An aspartate on a helix, beside a tyrosine and a lysine, marks this site on a rhodanese-related sulfurtransferase from Endozoicomonas. The binder is a 114-residue nanobody. All structures and binding effects here are inferred by computation rather than observed.

Target sequence: MSASKLHYFFALFLTVLCNHLFAGELDQAKAYDKHYPEIKYQDLRKSIDAGEVFIIDVNSEQTYKQGHLPTAVSMVDEKKLEERMPFNKDYPIVVYCGGPQCTAWYKGADFAAARGYNSIRHYKGGLKDWKAQGERLSTTAN

Starting nanobody: QVQLVETGGGLVQPGGSLRLSCTASGFTLSGFMTTWYRQAPGKQRELVAVISGNGSTTNYTDSVRGRFTISRDNTKNMVYLQMNSLKPEDTAVYYCNVPWLESWGQGTQVTVSS

The predicted pose of the binder on its target:
């Protein structure tokens, strides 16, 4: 078996393995990403500055207390979160968690959707991107 | 207690149809993205169909596209899977699920046999 055939076989094996690992997770993640559009840092920052967004942090209580996006309300106490959410069901909602690999935001997005909110977006970059942009985190109990 | 309950399975001949139903106990299913999975004997559970909370977005695995239809009636707190043109390879236990929920129901058996 020539060296070129061995390289092709190895590359083909890795491609098949990677495809298996992505297929199930990618399909579910694709459905969430399609239904709940991403908001990028620049638009999120603009919305925060304008006071025109309600932000849900779906991280653990410990992570929230150590630092969260400005104005973000924790999902840990769902009753308190629901009491703080805007009366206007068309008000923009943004959900986030730790970073691009985190899927905890699924629950936060569905939580808002189940309560009739119509404008729900995901800040996929989460805490990781916020810090990478040079932003400070808040420790204010909201 | 939060639980999903599947009904509507049965024995059907190839080419036949069944309608599966999914409802929730302990919470309201309306507004939650809901999926149908199936598991055939000796195989891994596989995604069949997905529907968004308001029903505006659907998707299907390729082997059922055009034959199966996922739908919901949020006034009845129900999600459905209409299965047409059934084939023996559709034989499985069918489960509904909310992707972030860590709990599975008992499922409903679909058997397609001549």
């Amino acid at each position: 078996m020539s060296a070129s055939k061995l390289h092709y076989f190895f590359a083909l094996f890795l491609t098949v393995l990677c495809n298996h690992l992505f297929a199930g997770e990618l399909d579910q993640a694709k459905a969430y990403d399609k239904h709940y559009p991403e908001i990028k840092y620049q638009d999120l920052r603009k919305s925060i500055d304008a006071g025109e967004v309600f932000i849900i942090d779906v991280n653990s209580e410990q992570t929230y207390k150590q630092g969260h996006l400005p104005t973000a309300v924790s999902m840990v106490d769902e009753k308190k979160l629901e009491e703080r959410m805007p009366f206007n069901k068309d008000y923009p909602i943004v959900v986030y968690c730790g970073g691009p690999q985190c899927t905890a935001w699924y629950k936060g997005a569905d939580f808002a959707a189940a309560r009739g909110y119509n404008s729900i977006r995901h800040y996929k970059g989460g805490l990781k991107d916020w810090k990478a942009q040079g932003e400070r985190l808040s420790t204010t109990a909201n | 207690q939060v639980q999903l309950v599947e009904t509507g399975g049965g024995l059907v001949q190839p080419g036949g149809s069944l309608r599966l139903s999914c409802t929730a106990s302990g919470f309201t299913l309306s507004g939650f993205m809901t999926t149908w999975y199936r598991q055939a004997p000796g195989k891994q559970r596989e995604l069949v169909a997905v529907i968004s909370g308001n029903g505006s977005t659907t998707n299907y695995t390729d082997s059922v596209r055009g034959r199966f239809t996922i739908s919901r009636d949020n006034t009845k707190n129900m999600v459905y899977l209409q299965m047409n043109s059934l084939k023996p390879e559709d034989t499985a236990v069918y489960y509904c699920n909310v992707p972030w929920l860590e709990s599975w129901g008992q499922g409903t058996q679909v058997t397609v046999s001549s």

Numbering runs sequentially along each chain, not by an antibody scheme. The aspartate is target D110, which initially hydrogen-bonds to binder W100 and the backbone of binder M33. The nanobody also covers a second helical stretch, target Q28 to H35. Each trial modifies the current lead, initially the starting design, and is compared with it.

## Trial 1: S30D

Is predicted binding diminished in the S30D variant? Yes, greatly. Binder S30, in CDR1, only grazes target A114, and with aspartate no reliable pose emerges. Added negative charge may be unwelcome in a loop facing target D110, but so faint a contact explains little.

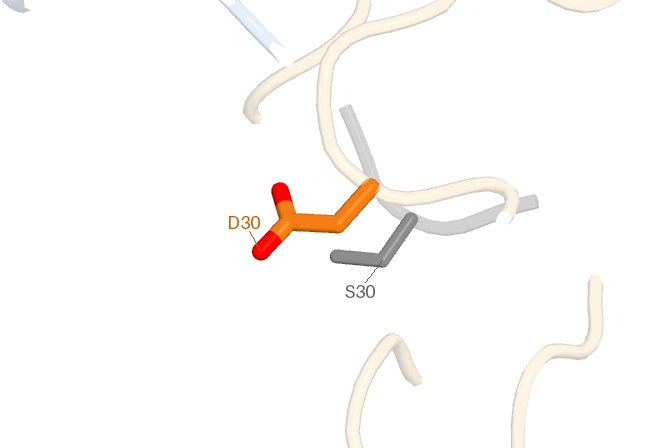
S30D overlaid on the earlier pose, with the old side chain gray and the new one orange; target residues, blue in these close-ups, are too distant to appear. The close-ups each come from a single predicted structure, whose polar contacts are dashed; some don't hold up in repeat predictions, and the text doesn't count them.

## Trial 2: W100D

Is W100D predicted to be a stronger binder, a weaker one, or unchanged? Much weaker. Binder W100, in CDR3, rests against target Y106, K107 and D110 and hydrogen-bonds to D110. The variant has no dependable pose, plausibly because aspartate offers neither a broad ring nor a hydrogen-bond donor, and would repel D110.

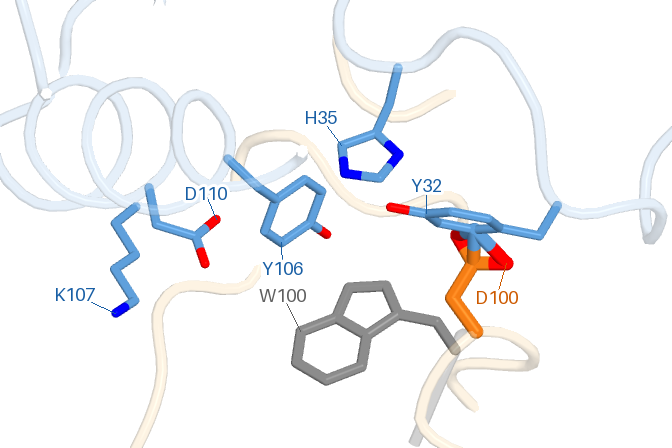
W100D with target Y32, H35, Y106, K107 and D110.

## Trial 3: S56L

Briefly, what does S56L do to modelled binding? It impairs it severely. Binder S56, in CDR2, just brushes target H35, and leucine leaves the complex without a convincing pose. The loop may need a small polar residue here, though the contacts do not settle it.

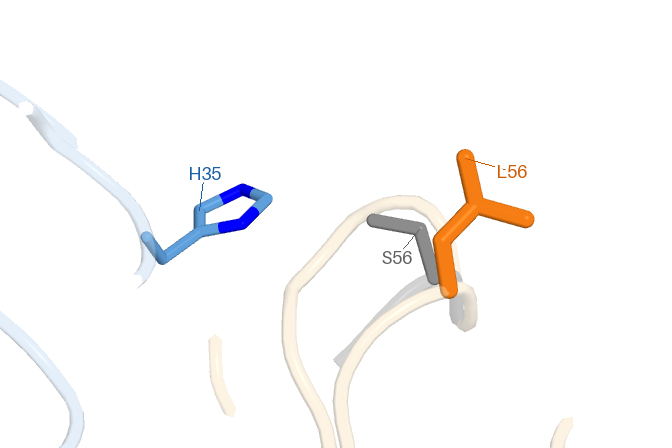
S56L overlaid on the earlier pose, near target H35.

## Trial 4: G31M

What happens to predicted affinity when G31M is introduced? It falls sharply. Binder G31, in CDR1, skims target D110, A113 and A114. No reliable pose is found with methionine, perhaps because the loop passes too close to this helix to admit a side chain.

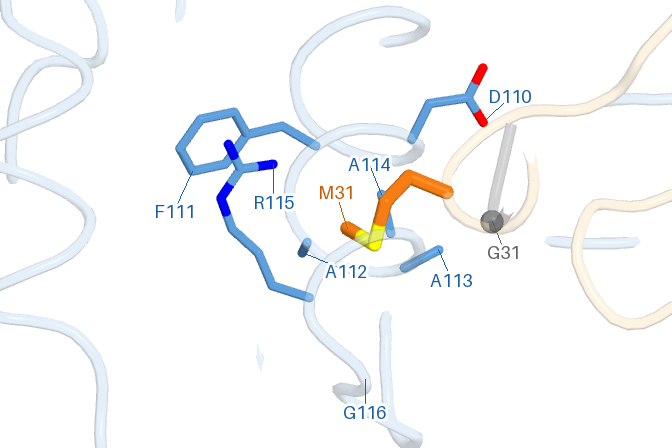
G31M overlaid on the earlier pose, beside target D110 through G116.

## Trial 5: G31S

Does G31S make the nanobody stick better in the model? No, it makes binding far worse. Even serine, in place of the glycine bordering target A113 and A114, gives no trustworthy pose. Either space is very tight or the loop needs a backbone shape that glycine adopts most easily.

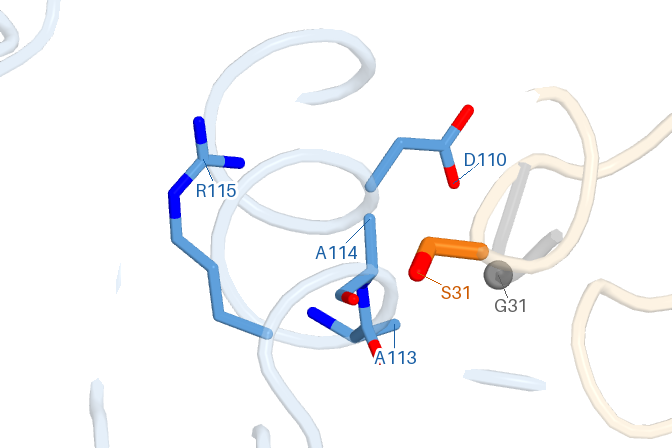
G31S overlaid on the earlier pose, with target D110, A113, A114 and R115.

## Trial 6: W100F

Is computed binding diminished by W100F? Yes, drastically, and the pose becomes uncertain. Phenylalanine is aromatic, but has less surface for target Y106 and K107 and lacks the ring NH that can donate to D110. Together with W100D, this suggests the site needs tryptophan's size, its hydrogen bond, or both.

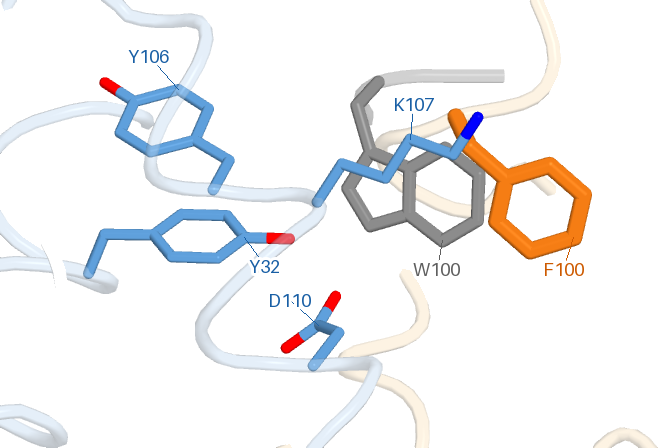
W100F overlaid on the earlier pose, with target Y32, Y106, K107 and D110.

## Trial 7: P99L

Where does the prediction place P99L: stronger, weaker or no change? Far weaker. Binder P99, in CDR3, sits against target Q28 and Y32, whereas the leucine variant finds no credible pose. Leucine frees a backbone that proline restrains, and its shape may not compensate with a good fit.

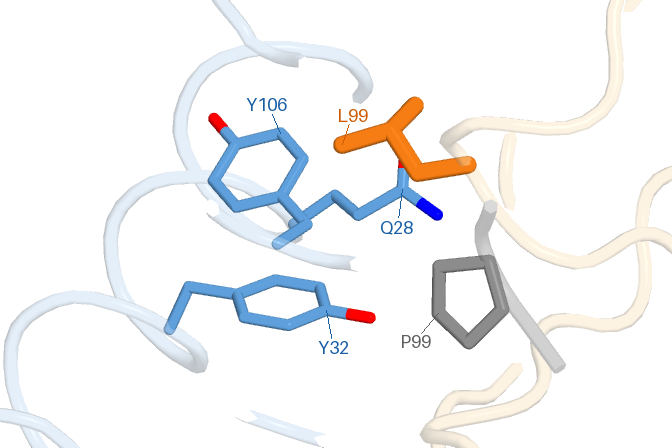
P99L with target Q28, Y32 and Y106.

## Trial 8: F32L

In short, how does F32L affect predicted binding? It impairs it badly. The ring of binder F32, in CDR1, lies on target D110 and A114. Leucine stays hydrophobic but yields no reliable pose, suggesting that a flat ring covers this helix better or helps support the loop.

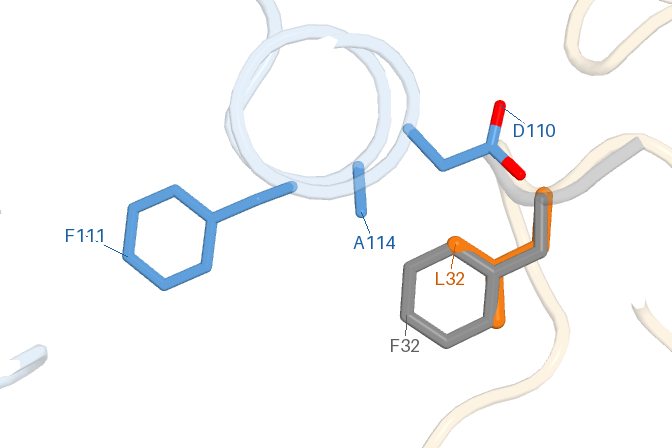
F32L overlaid on the earlier pose, with target D110, F111 and A114.

## Trial 9: G31W

What becomes of modelled affinity with G31W? It drops steeply. Tryptophan replaces the glycine beside target D110, A113 and A114, and again no pose is convincing. Small, flexible and bulky replacements all fare alike, pointing to a need for glycine itself. The starting design remains the current lead.

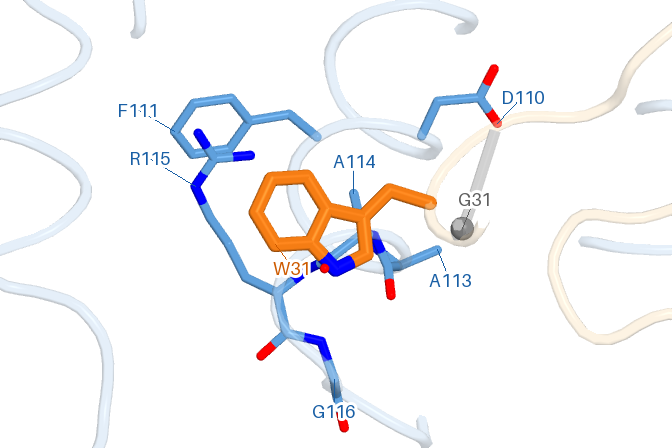
G31W overlaid on the earlier pose, with target D110, F111 and A113 through G116.

## Trial 10: P99I

Is P99I expected to help the nanobody stick? Yes, it improves binding and becomes the current lead. Isoleucine keeps proline's contacts with target Q28 and Y32 and also reaches Y106. Unlike leucine, it branches next to the backbone, which may preserve some rigidity while filling the space between the tyrosines.

Elsewhere, binder T35 and L47 settle against target Q28, with T35 hydrogen-bonding to it. Binder M33 loses its backbone bond to target D110, and binder T57 leaves target K34.

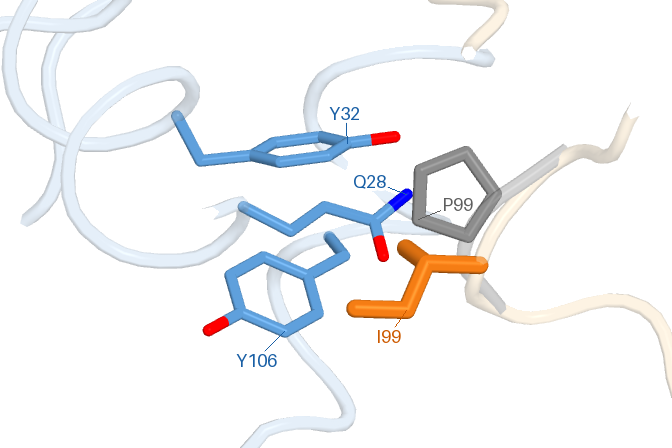
P99I with target Q28, Y32 and Y106, the old binder overlaid on the new pose.

## Trial 11: M33F

Does M33F diminish predicted binding? No, it enhances it, and joins P99I in the current lead. Binder M33, in CDR1, contacts target A31, Y32 and H35; phenylalanine keeps these and adds Y36. A rigid ring probably suits this aromatic patch better than a flexible chain, although binder L47 loses contact with target D27.

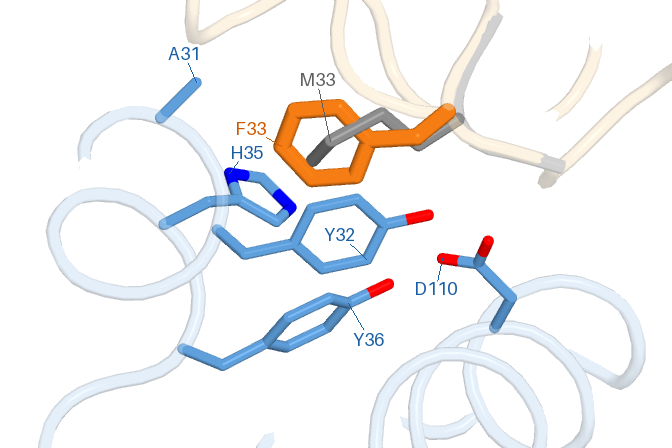
M33F with target A31, Y32, H35, Y36 and D110.

## Trial 12: I99L

Does I99L come out stronger, weaker or unchanged in the model? Weaker. Leucine still touches target Q28 and Y106 but loses Y32. It holds a pose here, unlike in the starting design, yet moving the branch outward seems to spoil the fit against that tyrosine.

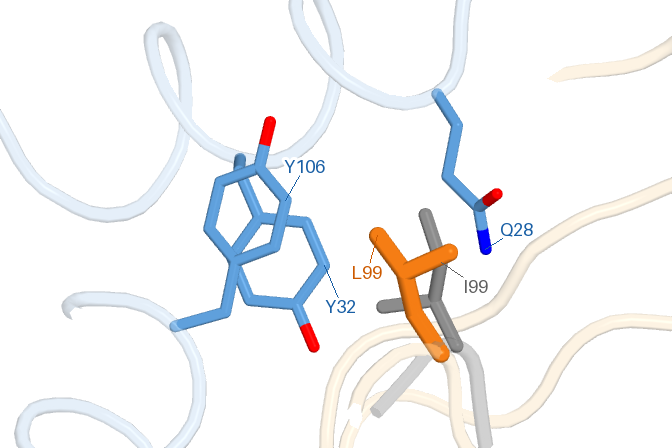
I99L with target Q28, Y32 and Y106.

## Trial 13: I99Q

Briefly, what is the computed effect of I99Q on binding? It impairs it. Glutamine hydrogen-bonds to target Q28 and touches Y106, but gives up Y32, and the pose shifts. Binder Y37 loses its bond to Q28, while binder L47 and N59 leave target L26. New contacts, including a bond from N59 to the backbone of target D27, apparently do not compensate. Isoleucine stays.

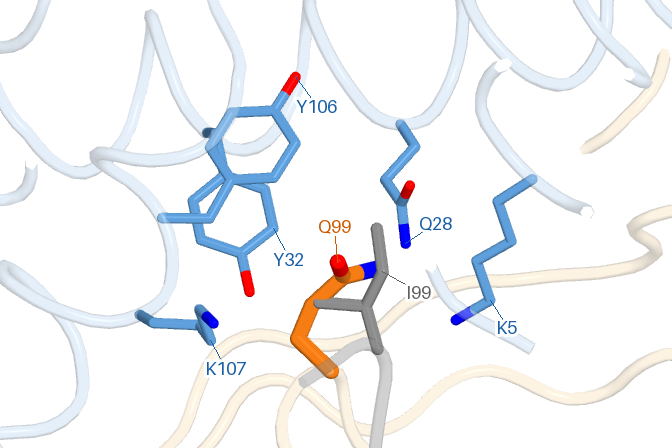
I99Q with target K5, Q28, Y32, Y106 and K107, the old binder overlaid on the new pose.

## Trial 14: N59M

How does predicted affinity respond to N59M? It rises, and the substitution enters the current lead. Binder N59, in CDR2, touches target L26; methionine extends that contact to K30 and A31. Its longer, nonpolar chain likely suits the leucine, the alanine and the hydrocarbon stem of the lysine.

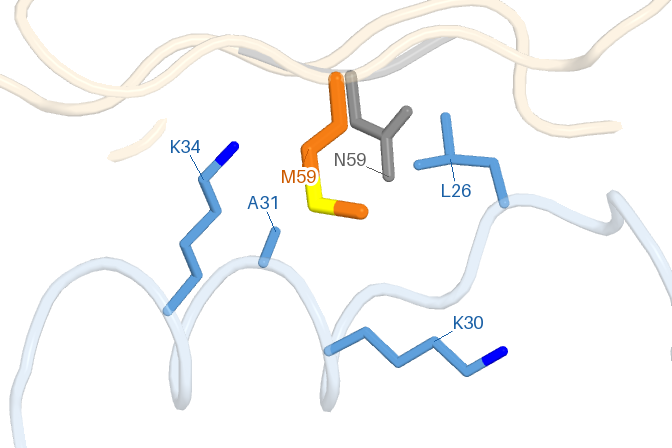
N59M with target L26, K30, A31 and K34.

## Trial 15: S52T

Does S52T give a better grip in the model? No, binding is far worse, so serine stays. Both residues at this CDR2 position touch target H35. With threonine, however, binder T57 loses its hydrogen bond to H35 and its packing on target K34, which the current lead has regained. The F33 backbone bond to target D110, also regained, disappears too. The extra methyl may nudge these partners apart.

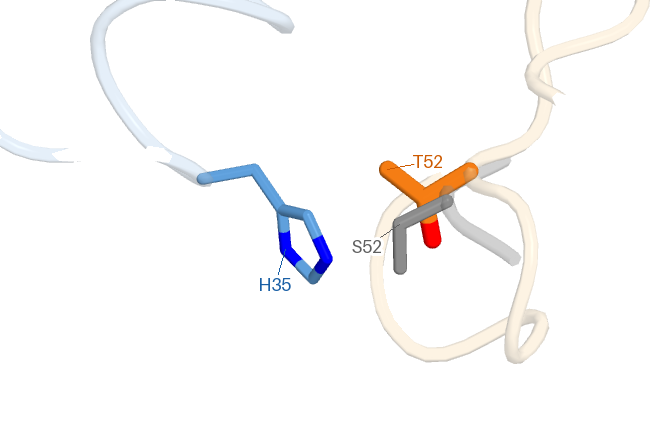
S52T beside target H35.

## Trial 16: T35S

Is predicted binding diminished in the T35S variant? No, it is enhanced, and the substitution is kept. Binder T35, in CDR1, both packs against target Q28 and hydrogen-bonds to it; serine retains only the bond. Removing the methyl may ease crowding, but the contacts alone do not explain the gain.

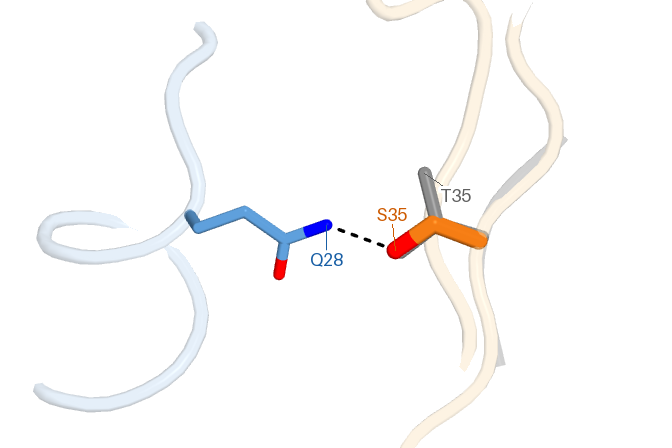
T35S beside target Q28.

## What the target wants

The best design overall carries M33F/T35S/N59M/P99I. It is predicted to bind far better than the starting nanobody, with a confidently modelled interface.

Final nanobody: QVQLVETGGGLVQPGGSLRLSCTASGFTLSGFFTSWYRQAPGKQRELVAVISGNGSTTMYTDSVRGRFTISRDNTKNMVYLQMNSLKPEDTAVYYCNVIWLESWGQGTQVTVSS

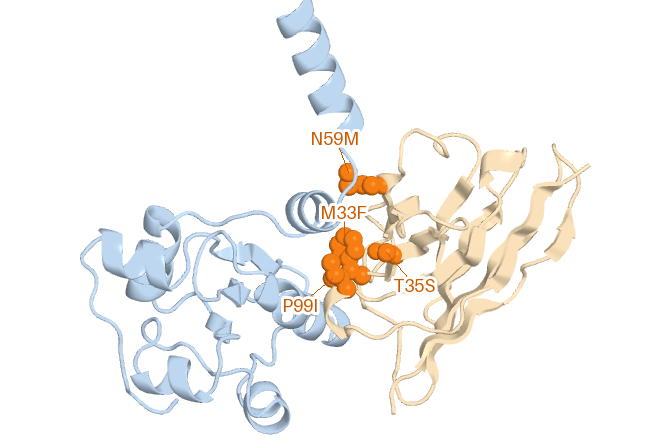
The final complex, with the target pale blue, the binder pale orange and the side chains that differ from the start as orange spheres.

Around target D110, the predictions favor glycine at binder position 31, phenylalanine at 32, and tryptophan at 100 for packing and hydrogen bonding. Against the target's aromatic residues, they favor phenylalanine at binder position 33, reaching Y36, and isoleucine at 99, spanning Y32 and Y106. Methionine at binder position 59 suits target L26, K30 and A31.

Polar partners complete the modelled interface: binder S35 and Y37 bond to target Q28, while binder T57 bonds to target H35, with a small S52 alongside. Binder L47 and V50 add hydrophobic packing near target L26, though they, Y37 and T57 are never varied.

The predictions disfavor side chains at binder position 31, smaller replacements for F32 or W100, leucine or glutamine at 99, and threonine at 52. They also disfavor S30D and S56L, so a residue that hardly contacts the target is not necessarily free to change.